# Nanobody mutations against a C-type lectin domain-containing protein

Target, a C-type lectin domain-containing protein from Acanthomorphata (possibly one domain of it): EERADVEEAQAPDKQLFLCVSPVRFSFCPDGWFKHGARCFRFVNSPMSWHNAEEYCNSLGAQLPSASNPSEYRFLQQLTQTASQTTAWLGGFYLQSRWMWIDRQGFYYANWYSQATATSYPCIYLNSNKGWSNANCNTNLRFICSVSPGSC

Starting nanobody, numbered sequentially along the chain: QVQLVESGGGSVQAGGSLRLSCAASGKTSSVLQYGWFRQAPGKEREGVAALSIDGGKTYYADSVKGRFTVSLDNAKNTVYLQMNSLKPEDTALYYCAASDLSFNGFDFKIPYDYWGQGTQVTVSA

This is the structural model for those sequences.
């Protein structure tokens, strides 16, 4: 007699996307620094969060996420190398949730301090302590990141 | 790390003038805004004046507009608060503060991460 494992017969889902080439970030252009599959650049011109994102967009980039401790540490070091201690990141508060503008999931949190999100809906890195939030009209220096294009 | 040291406080008769100084040292190149705050006995600390470095803009509380002037000497990394036409209600402990952020409008509510110890100003009737 036979037990049916019917669920497993369909599991070989086509979730397998081979995003094969032309991922090009084996190295970054001058002035950009590689971490993982992305390139990053510190911009030493203070802007509001929205203007900073638009500036990054003009370069084909976006304000970055910090999705794990290694990525946060890299962003911290990049900021310190630019002789700064703070920088806008791509985190923002929308409809009771924190989100990253580069569409990474907001799973990892490294808050140094957290003020009321509805009044202070934009995230900035404090390279010594973690990140905090501020009014998005605040001017601050920032980091741009470039992801490989999607297939 | 930015260190802030205030000086210039003291006692003065109503109608008089004082000039407060705030010497900044350390990594001052990161600072985008300086602020002056005050706290009278039994009251909450309030913003008095602010100076945005990246836009050169100054901001004043309504209670001090026309009487107080904030300025910066970049060569000395020193922020000044010139206080004229002083009133007894200006009596307070005055603090200097600095932030790596600046605000593109009038708002004393940006985070200030660096604070001085305060200098006392007393105005006699």
């Amino acid at each position: 007699e036979e037990r049916a494992d019917v669920e497993e017969a369909q599991a070989p889902d086509k979730q397998l996307f081979l995003c094969v080439s032309p991922v090009r970030f084996s190295f970054c252009p001058d002035g950009w620094f590689k971490h993982g599959a992305r390139c990053f650049r510190f911009v030493n011109s203070p802007m509001s969060w929205h203007n900073a994102e638009e500036y990054c967009n003009s370069l084909g980039a976006q304000l970055p996420s910090a999705s794990n401790p290694s990525e946060y540490r890299f962003l911290q070091q990049l900021t310190q190398t630019a002789s700064q201690t703070t920088a806008w990141l791509g985190g923002f508060y929308l409809q009771s949730r924190w989100m990253w503008i580069d569409r990474q999931g907001f799973y990892y949190a490294n808050w140094y301090s957290q003020a009321t999100a509805t009044s202070y809906p934009c995230i900035y890195l404090n390279s010594n302590k973690g990140w905090s939030n501020a009014n998005c009209n605040t001017n601050l220096r920032f980091i741009c990141s470039v992801s490989p294009g999607s297939c | 790390q930015v260190q802030l040291v205030e000086s210039g406080g003291g006692s003065v008769q109503a109608g008089g003038s004082l000039r407060l100084s705030c010497a900044a040292s350390g990594k001052t190149s990161s600072v985008l805004q300086y602020g002056w705050f005050r706290q009278a006995p039994g009251k909450e600390r309030e913003g008095v004046a602010a100076l945005s470095i990246d836009g050169g803009k100054t901001y004043y509380a309504d209670s001090v507009k026309g009487r107080f002037t904030v300025s910066l000497d970049n060569a000395k990394n020193t922020v000044y608060l010139q206080m004229n036409s002083l009133k007894p209600e200006d009596t307070a402990l005055y603090y200097c503060a600095a932030s790596d952020l600046s605000f593109n409008g009038f708002d004393f509510k940006i985070p200030y991460d660096y604070w001085g110890q305060g200098t006392q100003v007393t105005v006699s009737a």

All structures and binding effects here were computed, and none was measured.

## 1. Position 108

The first trial put serine in place of Phe108, a CDR3 residue with no steady hold on the target. Predicted affinity fell sharply. The variant had no reliable pose, a loss the contacts did not explain.

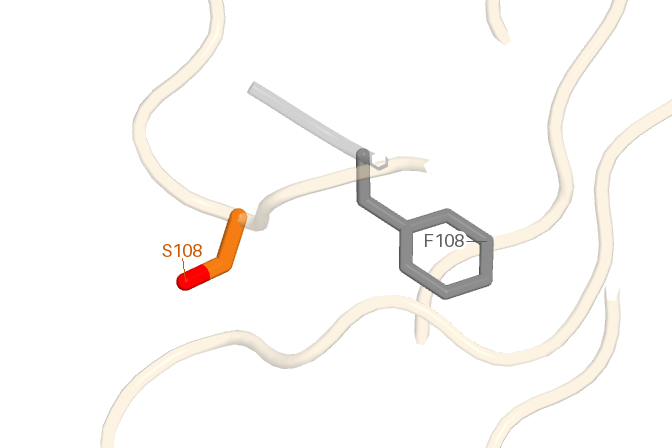
Serine in place of Phe108, with the old side chain gray and the new orange; target residues, blue in close-ups, are too distant to appear. Throughout, dashed lines are the polar contacts of just the one model drawn; some don't hold up in repeat predictions, and the text doesn't count them.

## 2. Positions 100 and 108

Serine at 108 was paired with glutamate in place of Asp100, a CDR3 residue that hydrogen-bonded to target Thr85 and lay against Thr86. This was a far poorer predicted binder, with no dependable placement. Since the serine alone had done similar damage, glutamate's share was unknown.

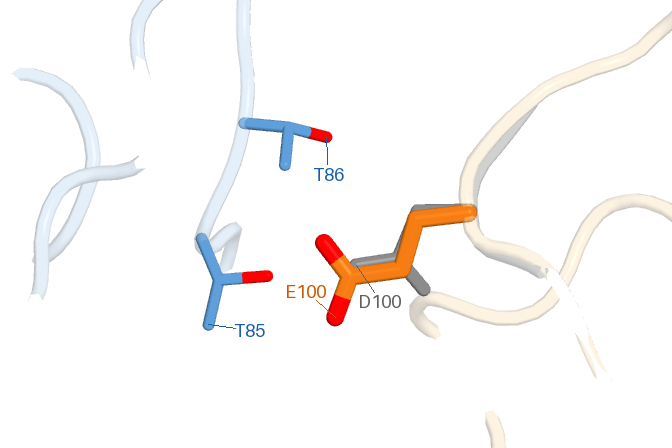
Glutamate in place of Asp100, overlaid on the earlier pose beside target Thr85 and Thr86.

## 3. Position 111

Glutamate went in place of Pro111, which grazed target Tyr124 from CDR3. The modelled interface deteriorated badly, and no clear pose emerged. Proline restricts the backbone, so it may have been holding the loop in shape.

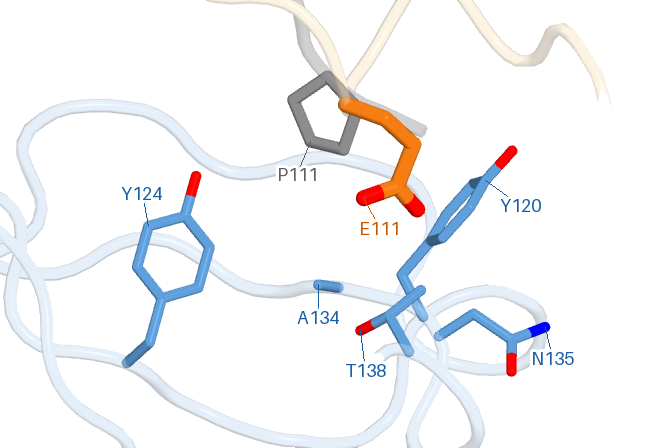
Glutamate in place of Pro111, near target Tyr120, Tyr124, Ala134, Asn135 and Thr138.

## 4. Positions 54 and 100

This trial combined glutamate in place of Asp54 in CDR2 with isoleucine in place of Asp100. The aspartates had hydrogen-bonded to target Asn139 and Thr85, respectively. By the score, the variant was far inferior, and its placement was uncertain. Glutamate lengthens one side chain and isoleucine leaves the other unable to hydrogen-bond, so either could have been responsible.

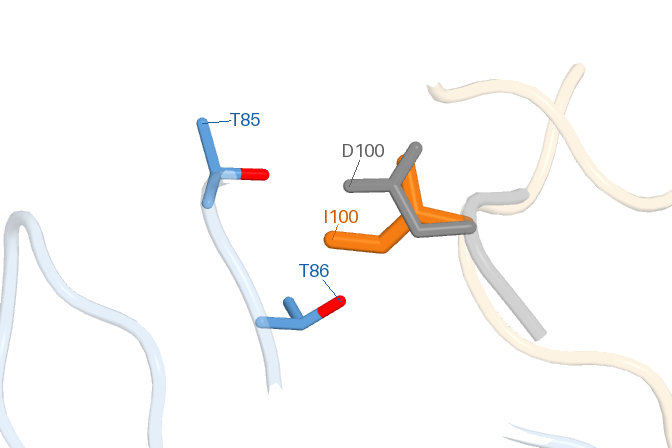
Isoleucine in place of Asp100, overlaid on the earlier pose beside target Thr85 and Thr86.

## 5. Position 30

In CDR1, phenylalanine was tried in place of Ser30, whose backbone hydrogen-bonded to target Arg141. Predicted affinity fell steeply, with no trustworthy pose. A backbone bond can survive a substitution, but the large ring may have crowded this part of the interface.

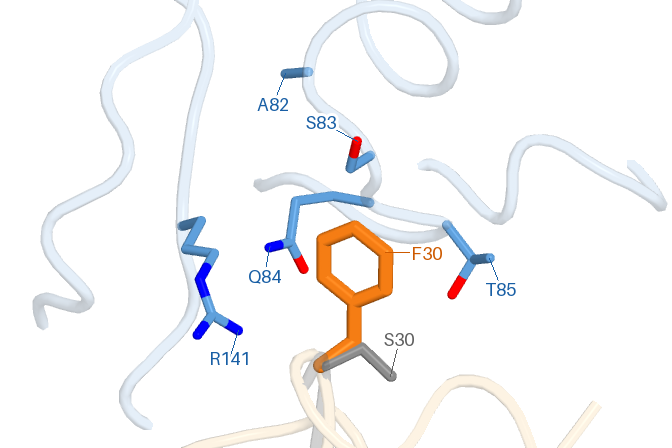
Phenylalanine in place of Ser30, overlaid on the earlier pose near target Ser83, Gln84, Thr85 and Arg141.

## 6. Position 100

Lysine in place of Asp100 reversed the charge beside target Thr85 and Thr86. The result was a much poorer predicted binder that found no convincing position. With glutamate and isoleucine also appearing in unfavorable variants, a short polar side chain seemed to fit best, though only lysine was tested alone.

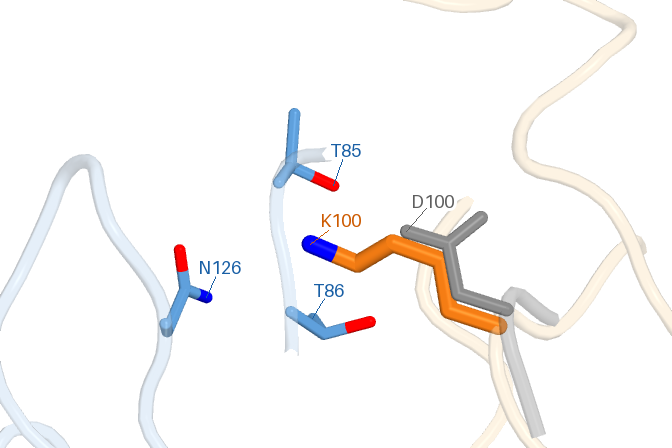
Lysine in place of Asp100, overlaid on the earlier pose near target Thr85, Thr86 and Asn126.

## 7. Position 109

Glycine was put in place of Lys109, a CDR3 residue in light contact with target Tyr120. The modelled interface deteriorated, and the pose became unreliable. So faint a contact did not account for this; glycine may have loosened this version of the loop.

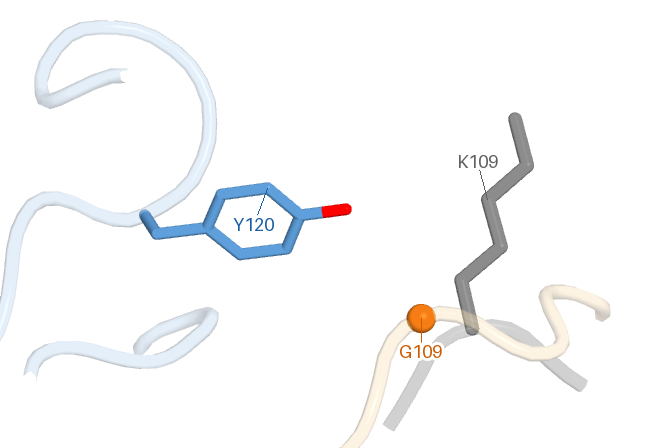
Glycine in place of Lys109, beside target Tyr120.

## 8. Positions 101 and 108

Alanine in place of Leu101 was combined with serine in place of Phe108. The CDR3 leucine had nestled against target Tyr124, Thr138 and Leu140, while the phenylalanine had no lasting contact. Predicted affinity rose, and the double mutant became the parent sequence.

The pose shifted. Ala101 only brushed target Thr138, Asn139 and Leu140, and Ser108 lightly met Tyr120, Ala134, Asn135 and Thr138. The nanobody's Asp100 traded its bond to target Thr85 for a backbone bond to Arg141, its Ser102 gained a bond to Asn139, and its Phe103 moved from Asn135 and Asn137 onto Thr138. Removing bulk probably let CDR3 settle differently. Serine alone had been harmful and alanine was never tried alone, so the gain belonged to the pair.

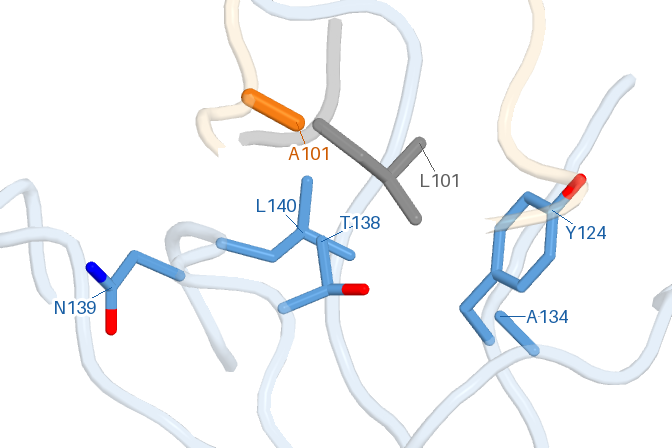
Alanine in place of Leu101, among target Tyr124, Ala134, Thr138, Asn139 and Leu140.

## 9. Position 110

Valine in place of Ile110 shortened a CDR3 side chain that rested on target Tyr124, Ala134, Thr138 and Leu140. Predicted affinity was essentially unchanged, and isoleucine stayed. Valine kept only the Tyr124 contact, but the nanobody's Pro111 now also leaned on that tyrosine and its Lys27 gained a bond to target Ser83, perhaps compensating.

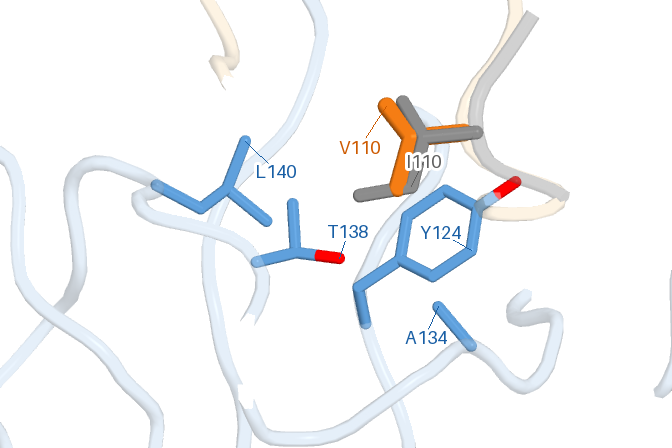
Valine in place of Ile110, facing target Tyr124, Ala134, Thr138 and Leu140.

## 10. Position 27

Next came glutamine in place of Lys27, a CDR1 residue that lay against target Ser83 and hydrogen-bonded to its backbone. The variant was about level by the score and was not kept. Glutamine made no steady contact, suggesting that the lysine's interaction contributed little.

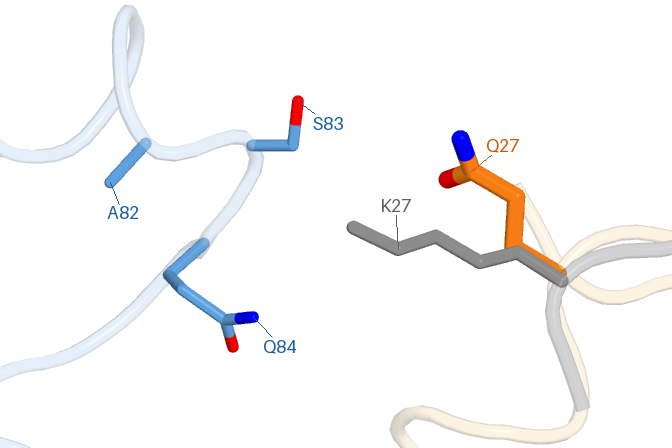
Glutamine in place of Lys27, near target Ala82, Ser83 and Gln84.

## 11. Position 108

Leucine was introduced in place of Ser108, which skimmed target Tyr120, Ala134, Asn135 and Thr138. It made a poorer predicted binder, so serine remained. Like the original phenylalanine, leucine found no stable contact. The nanobody's Pro111 gained packing on target Tyr124, but its Lys109 lost Ala115 and its Ile110 lost Tyr124 and Leu140. Bulk here probably kept the loop from lying close.

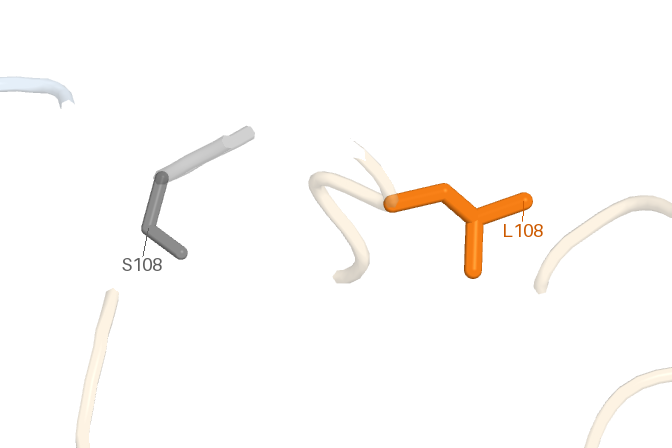
Leucine in place of Ser108, with the earlier nanobody overlaid on the new pose and no target residue near enough to draw.

## 12. Position 109

Glycine in place of Lys109 was tried again, this time where the lysine packed against target Ala115 and Tyr120. The modelled interface improved, and this variant became the parent sequence. Gly109 lightly touched target Tyr120, Tyr124, Asn133 and Ala134, while the neighboring Ser108 settled onto target Thr138. The mutation that had hurt in trial 7 thus helped alongside Ala101 and Ser108, plausibly because the repositioned loop could use glycine's smallness and flexibility to approach the surface.

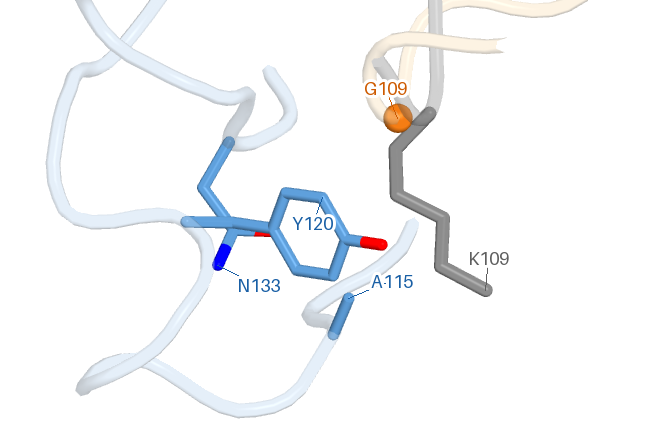
Glycine in place of Lys109, near target Ala115, Tyr120 and Asn133.

## 13. Position 109

Leucine in place of Gly109 put a side chain back where glycine grazed target Tyr120, Tyr124, Asn133 and Ala134. Predicted affinity fell a long way, and glycine was retained.

Leucine packed against target Ala115 and Tyr120 and made a backbone bond to Tyr124, and the nanobody's Ile110 gained contact with Thr138. However, the pose shifted, and the nanobody's Ser108 lost both its backbone pairing with target Asn135 and its packing on Thr138. Leucine's own contacts apparently came at the expense of its neighbor's more valuable ones.

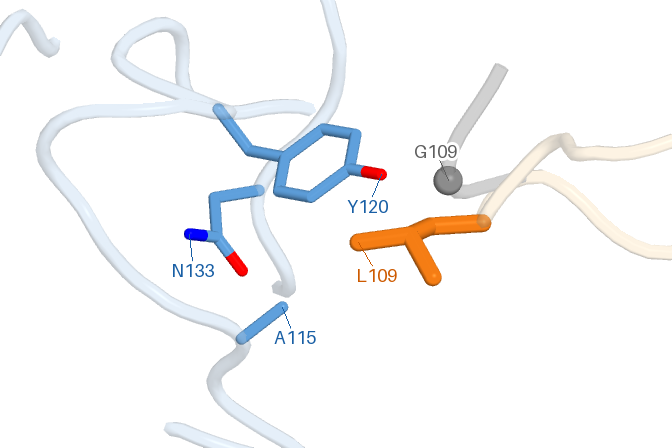
Leucine in place of Gly109, near target Ala115, Tyr120 and Asn133.

## 14. Positions 102 and 110

Proline in place of Ser102 came together with valine in place of Ile110. The CDR3 serine bonded to target Asn139 through both backbone and side chain, and the isoleucine sat on Tyr124, Ala134 and Leu140. The modelled interface deteriorated severely, leaving no credible pose, and neither mutation was kept. Proline, lacking both an amide hydrogen and a hydroxyl, was the likelier cause, although valine had proved neutral only in an earlier parent sequence.

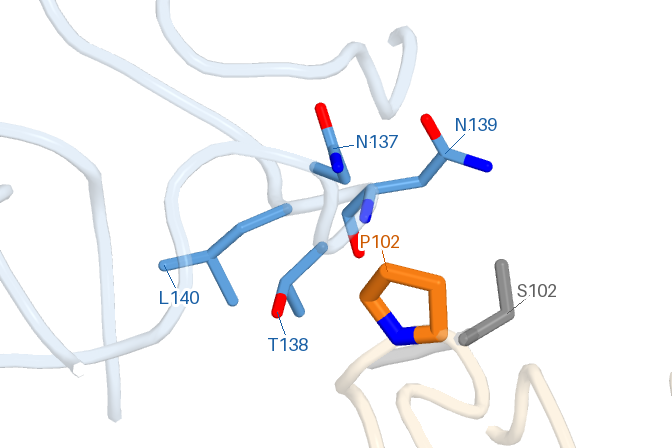
Proline in place of Ser102, overlaid on the earlier pose beside target Asn137, Thr138, Asn139 and Leu140.

## 15. Position 103

Tyrosine in place of Phe103 added a hydroxyl to a CDR3 ring resting on target Thr138. Superior by the score, this variant became the parent sequence. The tyrosine hydrogen-bonded to target Asn135 and packed against Asn135, Asn137 and Thr138, while the nanobody's Leu32 gained contact with target Arg141. A ring with a polar tip probably suited this asparagine-rich loop because it could both cover the surface and bond to it.

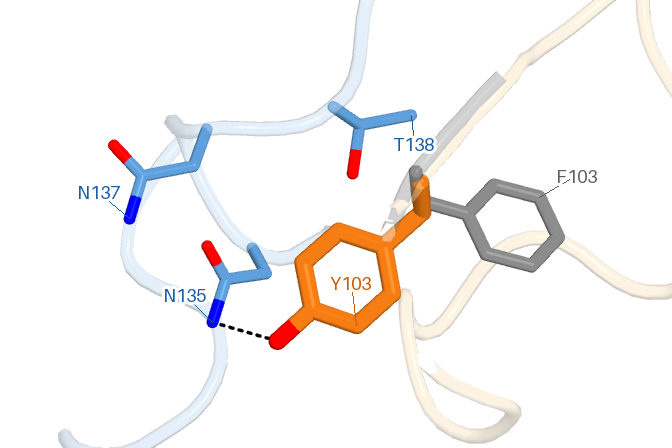
Tyrosine in place of Phe103, against target Asn135, Asn137 and Thr138.

## 16. Position 110

Alanine in place of Ile110 trimmed the side chain lying on target Tyr124, Ala134 and Leu140. Predicted affinity fell heavily, and the mutation was dropped. Alanine merely grazed Tyr124 and Ala134, and the nanobody's Tyr103 lost its packing on target Asn137. This hydrophobic patch seemed to need filling, which valine could manage but a lone methyl group could not.

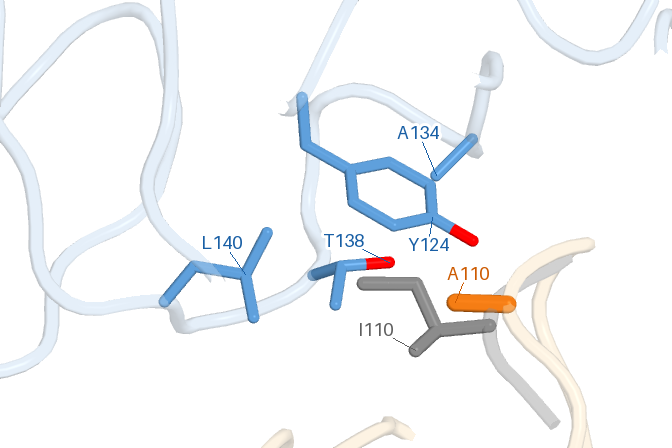
Alanine in place of Ile110, facing target Tyr124, Ala134, Thr138 and Leu140.

## What the predictions favor

The best design came from trial 15 and carried Ala101, Tyr103, Ser108 and Gly109. It was a far better predicted binder than the start, with a confidently modelled interface.

Final sequence: QVQLVESGGGSVQAGGSLRLSCAASGKTSSVLQYGWFRQAPGKEREGVAALSIDGGKTYYADSVKGRFTVSLDNAKNTVYLQMNSLKPEDTALYYCAASDASYNGFDSGIPYDYWGQGTQVTVSA

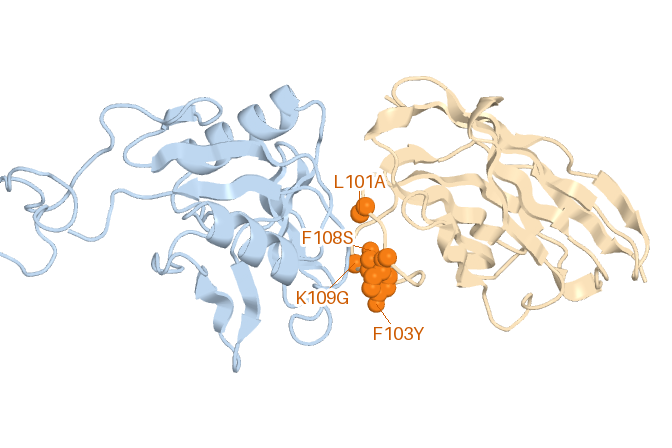
The final complex, with the target pale blue, the nanobody pale orange and the mutated side chains as orange spheres.

The predictions favor a CDR3 lying close along target residues 134 to 141, held by backbone pairing of nanobody Ser102 with Asn139 and nanobody Ser108 with Asn135. They favor a branched hydrophobic residue at 110 to cover target Tyr124, Ala134 and Leu140, and tyrosine at 103 to engage Asn135, Asn137 and Thr138. Around these, target Arg141 bonds to the backbones of nanobody Ser30 and Asp100, nanobody Leu32 packs against target Pro46 and Arg141, and the backbone of nanobody Asp107 bonds to target Tyr120.

Small residues at 101, 108 and 109 are favored as a set, since serine at 108 and glycine at 109 each lowered predicted affinity alone. With that set in place, avoid bulk at 108 or 109, alanine at 110 and probably proline at 102. Phenylalanine at 30, lysine at 100 and glutamate at 111 were also strongly disfavored, though tested only in the starting design.